A tyrosine on a loop of the bleomycin resistance protein stands out in this binding site, because both chains of the starting antibody Fv, VH and VL, close around it.

Target sequence: MPTVPSRSIAQTVAFYRRLGFVGDAHPHDAGYAILQRGDVELHFFAHPNLDPAACYAGCYIRVGDADALHAAMNVATLPALGIPRLDPVGDKPWGMREFAIVDESGNLIRIGQVIASG

Starting binder: VH: QVQLVQSGAEVKKPGSSVKVSCKASGGIFELHRFSWVRQAPGQGLEYLGEVSPILRRINYNKKFKGRVTITADKSTSTAYMELSSLRSEDTAVYYCARKGYFEDYPGDDGEYWGQGTMVTVSS VL: DVVMTQSPLSLPVTLGQPASISCRSSQSFNEYAAKMFLNWFQQRPGQSPRRLIYKLSDLDSGVPDRFSGSGSGTDFTLKISRVEAEDVGVYYCMQYEQGPPTFGQGTKLEIK

The two are predicted to dock like this:
Amino acid sequence: MPTVPSRSIAQTVAFYRRLGFVGDAHPHDAGYAILQRGDVELHFFAHPNLDPAACYAGCYIRVGDADALHAAMNVATLPALGIPRLDPVGDKPWGMREFAIVDESGNLIRIGQVIASG
Amino acid sequence: QVQLVQSGAEVKKPGSSVKVSCKASGGIFELHRFSWVRQAPGQGLEYLGEVSPILRRINYNKKFKGRVTITADKSTSTAYMELSSLRSEDTAVYYCARKGYFEDYPGDDGEYWGQGTMVTVSS
Amino acid sequence: DVVMTQSPLSLPVTLGQPASISCRSSQSFNEYAAKMFLNWFQQRPGQSPRRLIYKLSDLDSGVPDRFSGSGSGTDFTLKISRVEAEDVGVYYCMQYEQGPPTFGQGTKLEIK
Repeated sequence: MPTVPSRSIAQTVAFYRRLGFVGDAHPHDAGYAILQRGDVELHFFAHPNLDPAACYAGCYIRVGDADALHAAMNVATLPALGIPRLDPVGDKPWGMREFAIVDESGNLIRIGQVIASG
Repeated sequence: QVQLVQSGAEVKKPGSSVKVSCKASGGIFELHRFSWVRQAPGQGLEYLGEVSPILRRINYNKKFKGRVTITADKSTSTAYMELSSLRSEDTAVYYCARKGYFEDYPGDDGEYWGQGTMVTVSS
Repeated sequence: DVVMTQSPLSLPVTLGQPASISCRSSQSFNEYAAKMFLNWFQQRPGQSPRRLIYKLSDLDSGVPDRFSGSGSGTDFTLKISRVEAEDVGVYYCMQYEQGPPTFGQGTKLEIK
């Protein structure tokens, strides 16, 4: 499972719930959270001194339908620039139909669907 | 095959600037981070900064107080590092390195380093 | 900045014997941070650095399994189970959990 840093577990849980994730901080480890939305599962560990502008963390998640997931997350009306943000979905030169979330801690969460080749 | 080829050695006077290039071949330029690390003669490794084209982000080691400028040109698959207001203690080999974000990402084939560029600052 | 302190700085080793290099950080990493942000590099004489180990203990492509990495908290270790002639060089630990990324001062491994 992808595990990334969080500068505030509570704020991270709130952020991803806006994107339709469910989950919470672990009841016996307040420095850890598990969030899930369909096929996407993300784990977070506390890193309170993290500077979002200098965050080097992230993950790549393959999904069956990148457009449907993007449309569902876009209801949250996140900015298109800055931190946090939701990038647009599109075909990439590396063979994926992909979009990205940059969360409040600065993590890059890339979500992609393999483009079928003929 | 991934290959990083850096520009040639430079001899500079104090107070001037140097711009080192790093041309990447192989892989997809915008999927990667390009880091700059230097090594003074007989010394260890020191991080200067990094450009992340896909994140549209540039990070610098604040030790250099804005003397470092890092850029990338995807049309030529080339990263650049410019160091201004040169001092004798800036004499070092300057390396570029291409890094992925996550080792399990499609097309991510690890971490690669250029051959190094010697920059000598002397009066 | 996080300071990474290596010991020993010079490590003469008899060919075929084990070697161990310590790296201590000025700040403690929880287990998740260490498994994400702690790397080891090898620099052979006259060459560019090469990543050996990433994510604390994962071997990079082409690195022989006689190399291993471990550690927690502030203390991290690179081990070579049987030193070979090709292992001569300087070894660096590196963290990038907090910016800027920082390297240890290096451990020079030599065959005695």

That tyrosine is target Tyr56. Numbering runs sequentially along each chain and follows no antibody scheme. All structures and effects here come from computation, not experiment.

## Variant 1: VL Y32V

What does VL Y32V do to affinity for the target?

Prediction: It reduces it. VL Tyr32, in CDR-L1, rests against target Tyr32 and Phe45. The valine variant yields no reliable model of the complex, but a short, branched side chain probably cannot replace a ring lying among rings. The tyrosine stays.

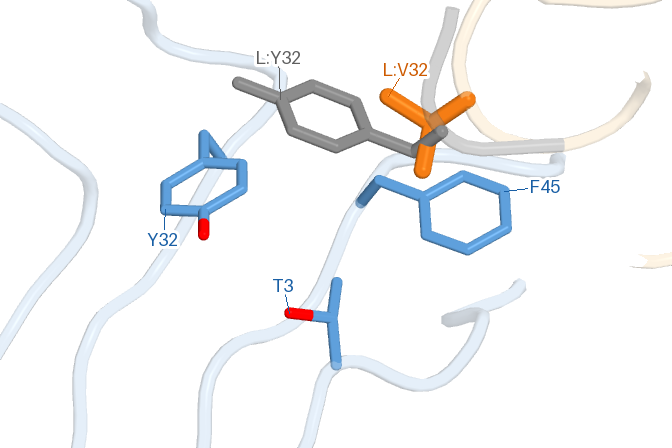
VL Y32V near target Thr3, Tyr32 and Phe45, with the old side chain gray, the new one orange and target residues blue. In every panel, a dashed line is a polar contact in that particular model; the description keeps to bonds found in a majority of the models.

## Variant 2: VH N59K

Is the VH N59K variant a weaker or stronger partner?

Prediction: Weaker, it appears. VH Asn59, in CDR-H2, only grazes target Ala53, Ala54 and Tyr56, and the lysine variant cannot be placed confidently. Such light contacts do not explain the loss, though a long, charged side chain may fit poorly here. The asparagine stays.

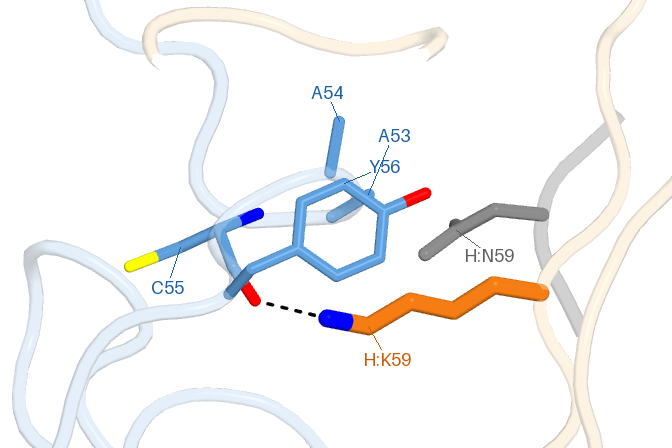
VH N59K beside target Ala53, Ala54, Cys55 and Tyr56.

## Variant 3: VL M36V, F37L and E97Q

Do VL M36V, F37L and E97Q together strengthen the binder's hold?

Prediction: No, binding gets much weaker. In CDR-L1, VL Met36 brushes the target and VL Phe37 lies against target Pro5 and Ala57. In CDR-L3, VL Glu97 hydrogen-bonds to target His47. The variant's pose is uncertain, and no single mutation can be blamed. All are discarded.

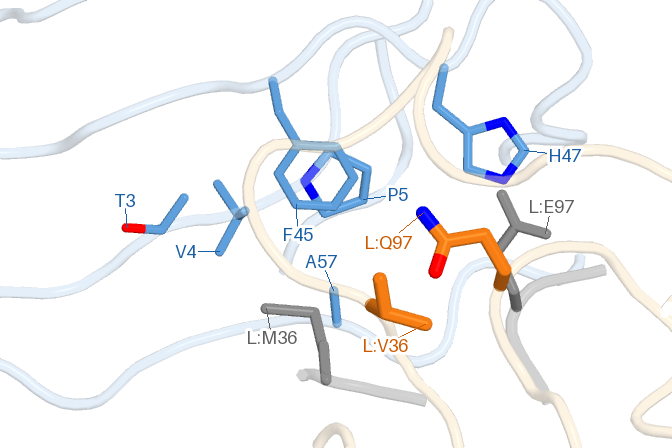
VL E97Q and M36V with target Pro5, Phe45, His47 and Ala57.

## Variant 4: VH I28Y

How, does VH I28Y change binding?

Prediction: It boosts binding. VH Ile28, in CDR-H1, touches target Trp94. Tyrosine keeps that contact, also covers target Pro93 and hydrogen-bonds to its backbone. A broad ring with a polar tip seems to suit this loop. Elsewhere, VH Arg57 gains contact with target Ala54. This becomes the best design so far.

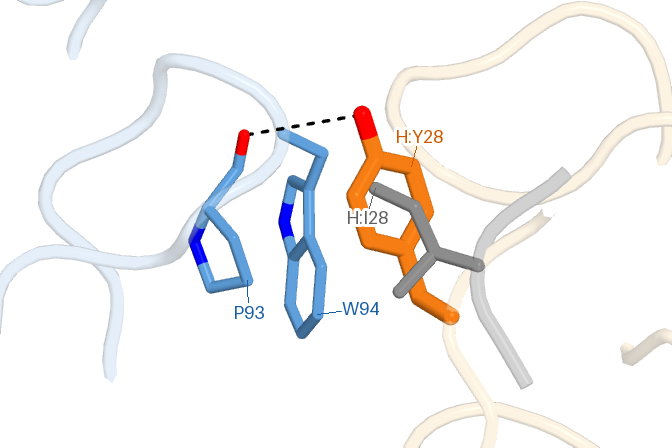
VH I28Y beside target Pro93 and Trp94.

## Variant 5: VL E97N

Could VL E97N give the binder a tighter hold?

Prediction: Yes, a tighter hold. VL Glu97 sits against target His47 and hydrogen-bonds to it. Asparagine does the same and regains a backbone hydrogen bond seen in the starting design. The shorter, neutral side chain may let the loop settle better. The mutation is carried forward.

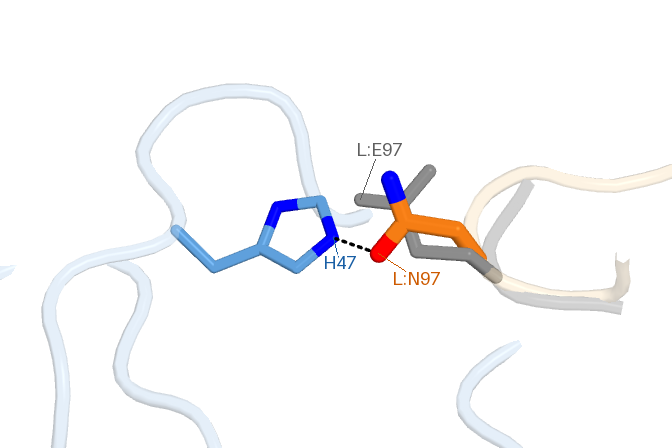
VL E97N beside target His47.

## Variant 6: VH Y28I

What does the reversal VH Y28I do to affinity?

Prediction: It reduces it. Both side chains touch target Pro93 and Trp94 in this comparison, so the contacts do not explain the difference. Tyrosine may simply cover those rings more fully, and it stays.

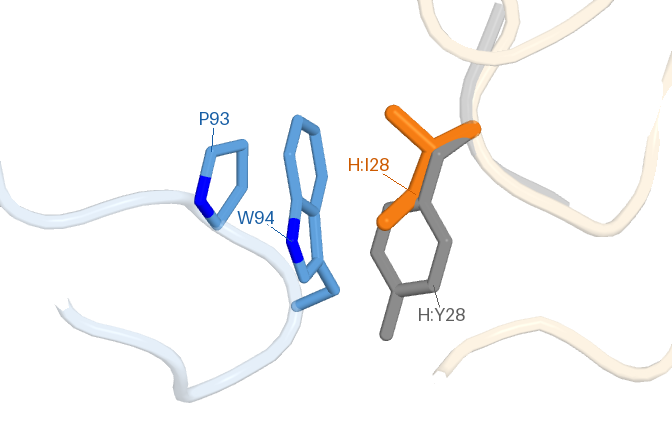
VH Y28I beside target Pro93 and Trp94.

## Variant 7: VH R57D

Does VH R57D make a weaker or stronger partner?

Prediction: Weaker, it appears. VH Arg57, in CDR-H2, leans on target Ala53 and hydrogen-bonds to the backbone there and at target Cys55. Aspartate makes no lasting contact, plausibly because it is short and cannot donate hydrogen bonds to carbonyls. Elsewhere, VH Tyr105 gains a hydrogen bond to target Trp94, while VH Leu31 loses contact with target Arg110. The mutation is dropped.

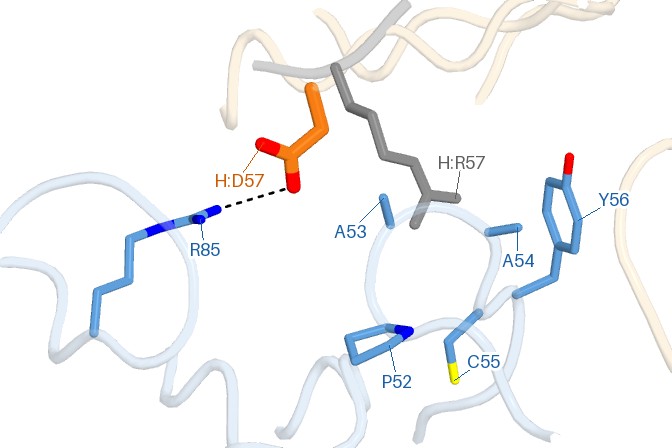
VH R57D with target Ala53, Cys55, Tyr56 and Arg85.

## Variant 8: VH R56H

Does VH R56H strengthen the hold on the target?

Prediction: No, binding stays roughly where it was. VH Arg56, in CDR-H2, forms a salt bridge with target Asp87 but sits near the like charge of target Arg85. Histidine merely skims target Leu81 and Arg85, so the lost attraction and lost repulsion may cancel. The arginine is kept.

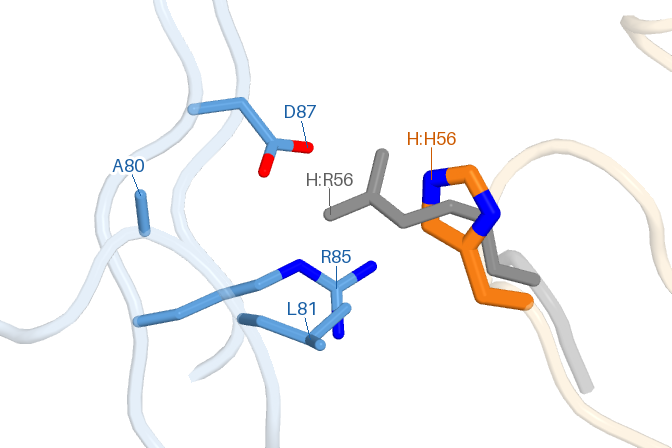
VH R56H with target Ala80, Leu81, Arg85 and Asp87.

## Variant 9: VL N30S

How does VL N30S change binding?

Prediction: It leaves binding about as is. VL Asn30, in CDR-L1, contacts target Phe45 and hydrogen-bonds to the backbone of target Ala46. Serine retains only a faint touch on that phenylalanine, which suggests these contacts contribute little. The best design so far is unchanged.

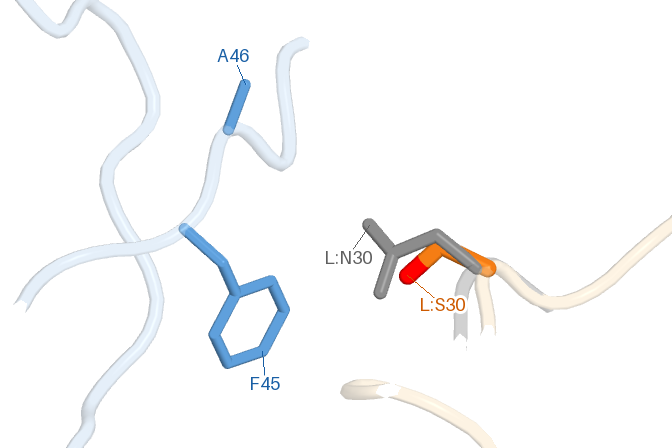
VL N30S beside target Phe45 and Ala46.

## Variant 10: VH R57L, VH F102Y and VL Y32H

Could VH R57L, VH F102Y and VL Y32H together tighten the hold?

Prediction: Yes, the hold tightens. VH Leu57 trades arginine's hydrogen bonds for nonpolar contact with target Ile83, while still touching target Ala53. In CDR-H3, VH Phe102 lies across target Gly58, Cys59, Tyr60, Leu108 and Arg110, whereas tyrosine finds no stable contact. VL His32 still meets target Tyr32 and Phe45, and VL Asn30 loses its bond to target Ala46.

Leucine's packing is a possible source of the gain, but no variant isolates it. All three mutations are carried forward.

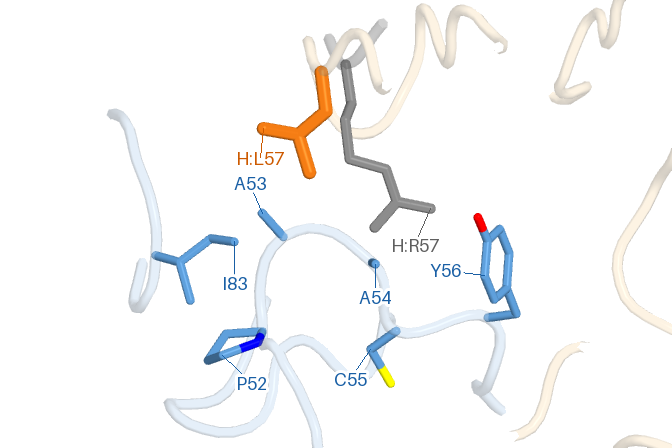
VH R57L with target Ala53, Cys55, Tyr56 and Ile83.

## Variant 11: VH P106Y

What happens to affinity with VH P106Y?

Prediction: It falls. VH Pro106, in CDR-H3, nestles against target Tyr60 and Met96, and its backbone hydrogen-bonds to target Arg110. Tyrosine keeps only the first of these and reaches target Arg62 instead. Proline's rigidity may hold the loop in a useful shape. Meanwhile, VL Asn30 regains its bond to target Ala46, and VL Phe37 leaves target Tyr56. The proline stays.

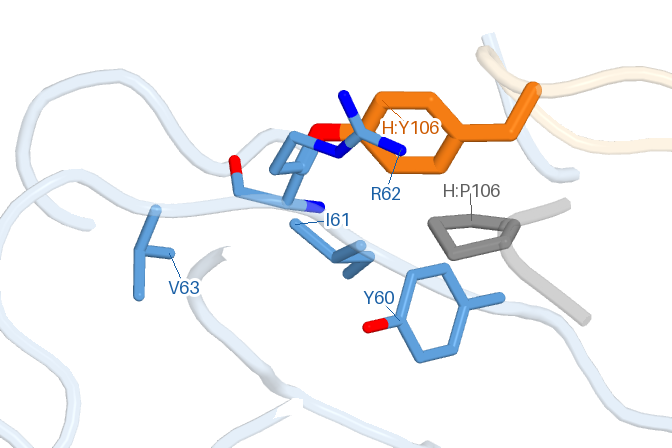
VH P106Y near target Tyr60 and Arg62, with the old binder laid onto the new pose.

## Variant 12: VH R56K, VL N30F and VL H32A

Is the variant with VH R56K, VL N30F and VL H32A a weaker or stronger partner?

Prediction: Much weaker, it appears. Beforehand, VH Arg56 pairs with target Asp87 and bonds to the backbone of target Ala80, while VL Asn30 and His32 both touch target Phe45. No dependable pose emerges afterward. Losing the ring at VL position 32 would echo variant 1, but the effects cannot be separated. None of the mutations is kept.

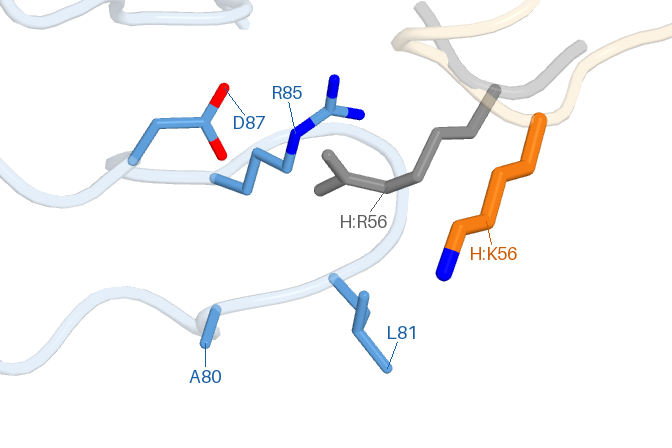
VH R56K near target Ala80, Arg85 and Asp87, with the variant laid onto the earlier design's pose.

## Variant 13: VL H32Y

Does VL H32Y strengthen the binder's hold?

Prediction: No, binding stays about level. Either ring rests against target Tyr32 and Phe45. VL Asn30 recovers its bond to target Ala46, while VH Tyr28 loses its bond to target Pro93. The tie suggests that variant 10 owes its gain to one or both VH mutations. The histidine stays.

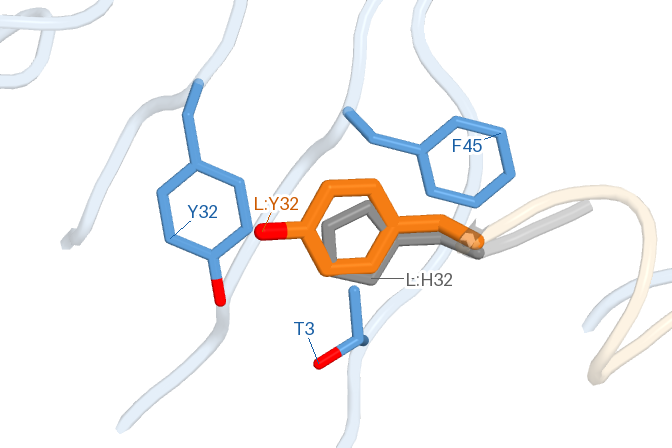
VL H32Y with target Thr3, Tyr32 and Phe45.

## Variant 14: VL M36G

Briefly, how does VL M36G change binding?

Prediction: It erodes binding severely. VL Met36 rests on target Ala57, while glycine has no side chain to reach it. VL Phe37 also loses target Tyr56, although VL Asn30 regains its bond to target Ala46. So large a loss suggests that methionine also supports the shape of CDR-L1. It is retained.

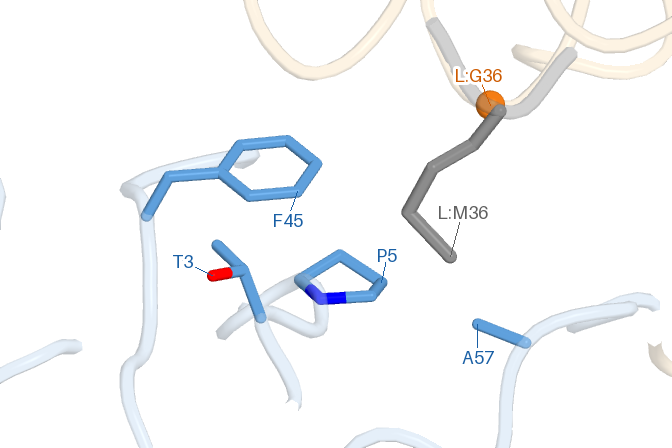
VL M36G with target Thr3, Pro5, Phe45 and Ala57.

## What the target wants

The best design overall is variant 10, which carries VH I28Y, R57L and F102Y with VL Y32H and E97N. Its interface is confidently modelled, and it is predicted to bind far better than the start.

Final binder: VH: QVQLVQSGAEVKKPGSSVKVSCKASGGYFELHRFSWVRQAPGQGLEYLGEVSPILRLINYNKKFKGRVTITADKSTSTAYMELSSLRSEDTAVYYCARKGYYEDYPGDDGEYWGQGTMVTVSS VL: DVVMTQSPLSLPVTLGQPASISCRSSQSFNEHAAKMFLNWFQQRPGQSPRRLIYKLSDLDSGVPDRFSGSGSGTDFTLKISRVEAEDVGVYYCMQYNQGPPTFGQGTKLEIK

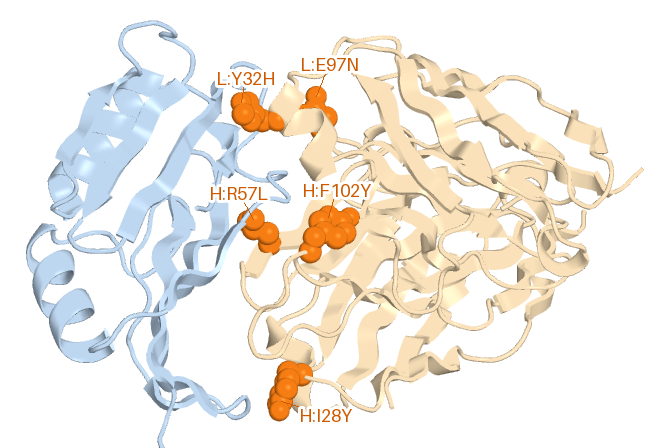
The whole final complex, with the target pale blue, the binder pale orange and side chains that differ from the start as orange spheres.

The predictions favor rings against the target's rings: tyrosine at VH 28 for target Pro93 and Trp94, and tyrosine or histidine at VL 32 for target Tyr32 and Phe45. They also favor asparagine at VL 97 beside target His47, methionine at VL 36, proline at VH 106 and asparagine over lysine at VH 59. Leucine at VH 57 is supported only as part of a combination. Target Tyr56 stays enclosed by VH Arg33 and Glu50 and VL Phe37, Tyr96 and Pro101, none of them tested alone.

VH 56 tolerates histidine and VL 30 tolerates serine, so a modelled salt bridge or hydrogen bond need not be essential. The predictions argue against removing the rings at VH 28 or VL 32, placing aspartate at VH 57, putting a bulky tyrosine at VH 106 or stripping VL 36 down to glycine.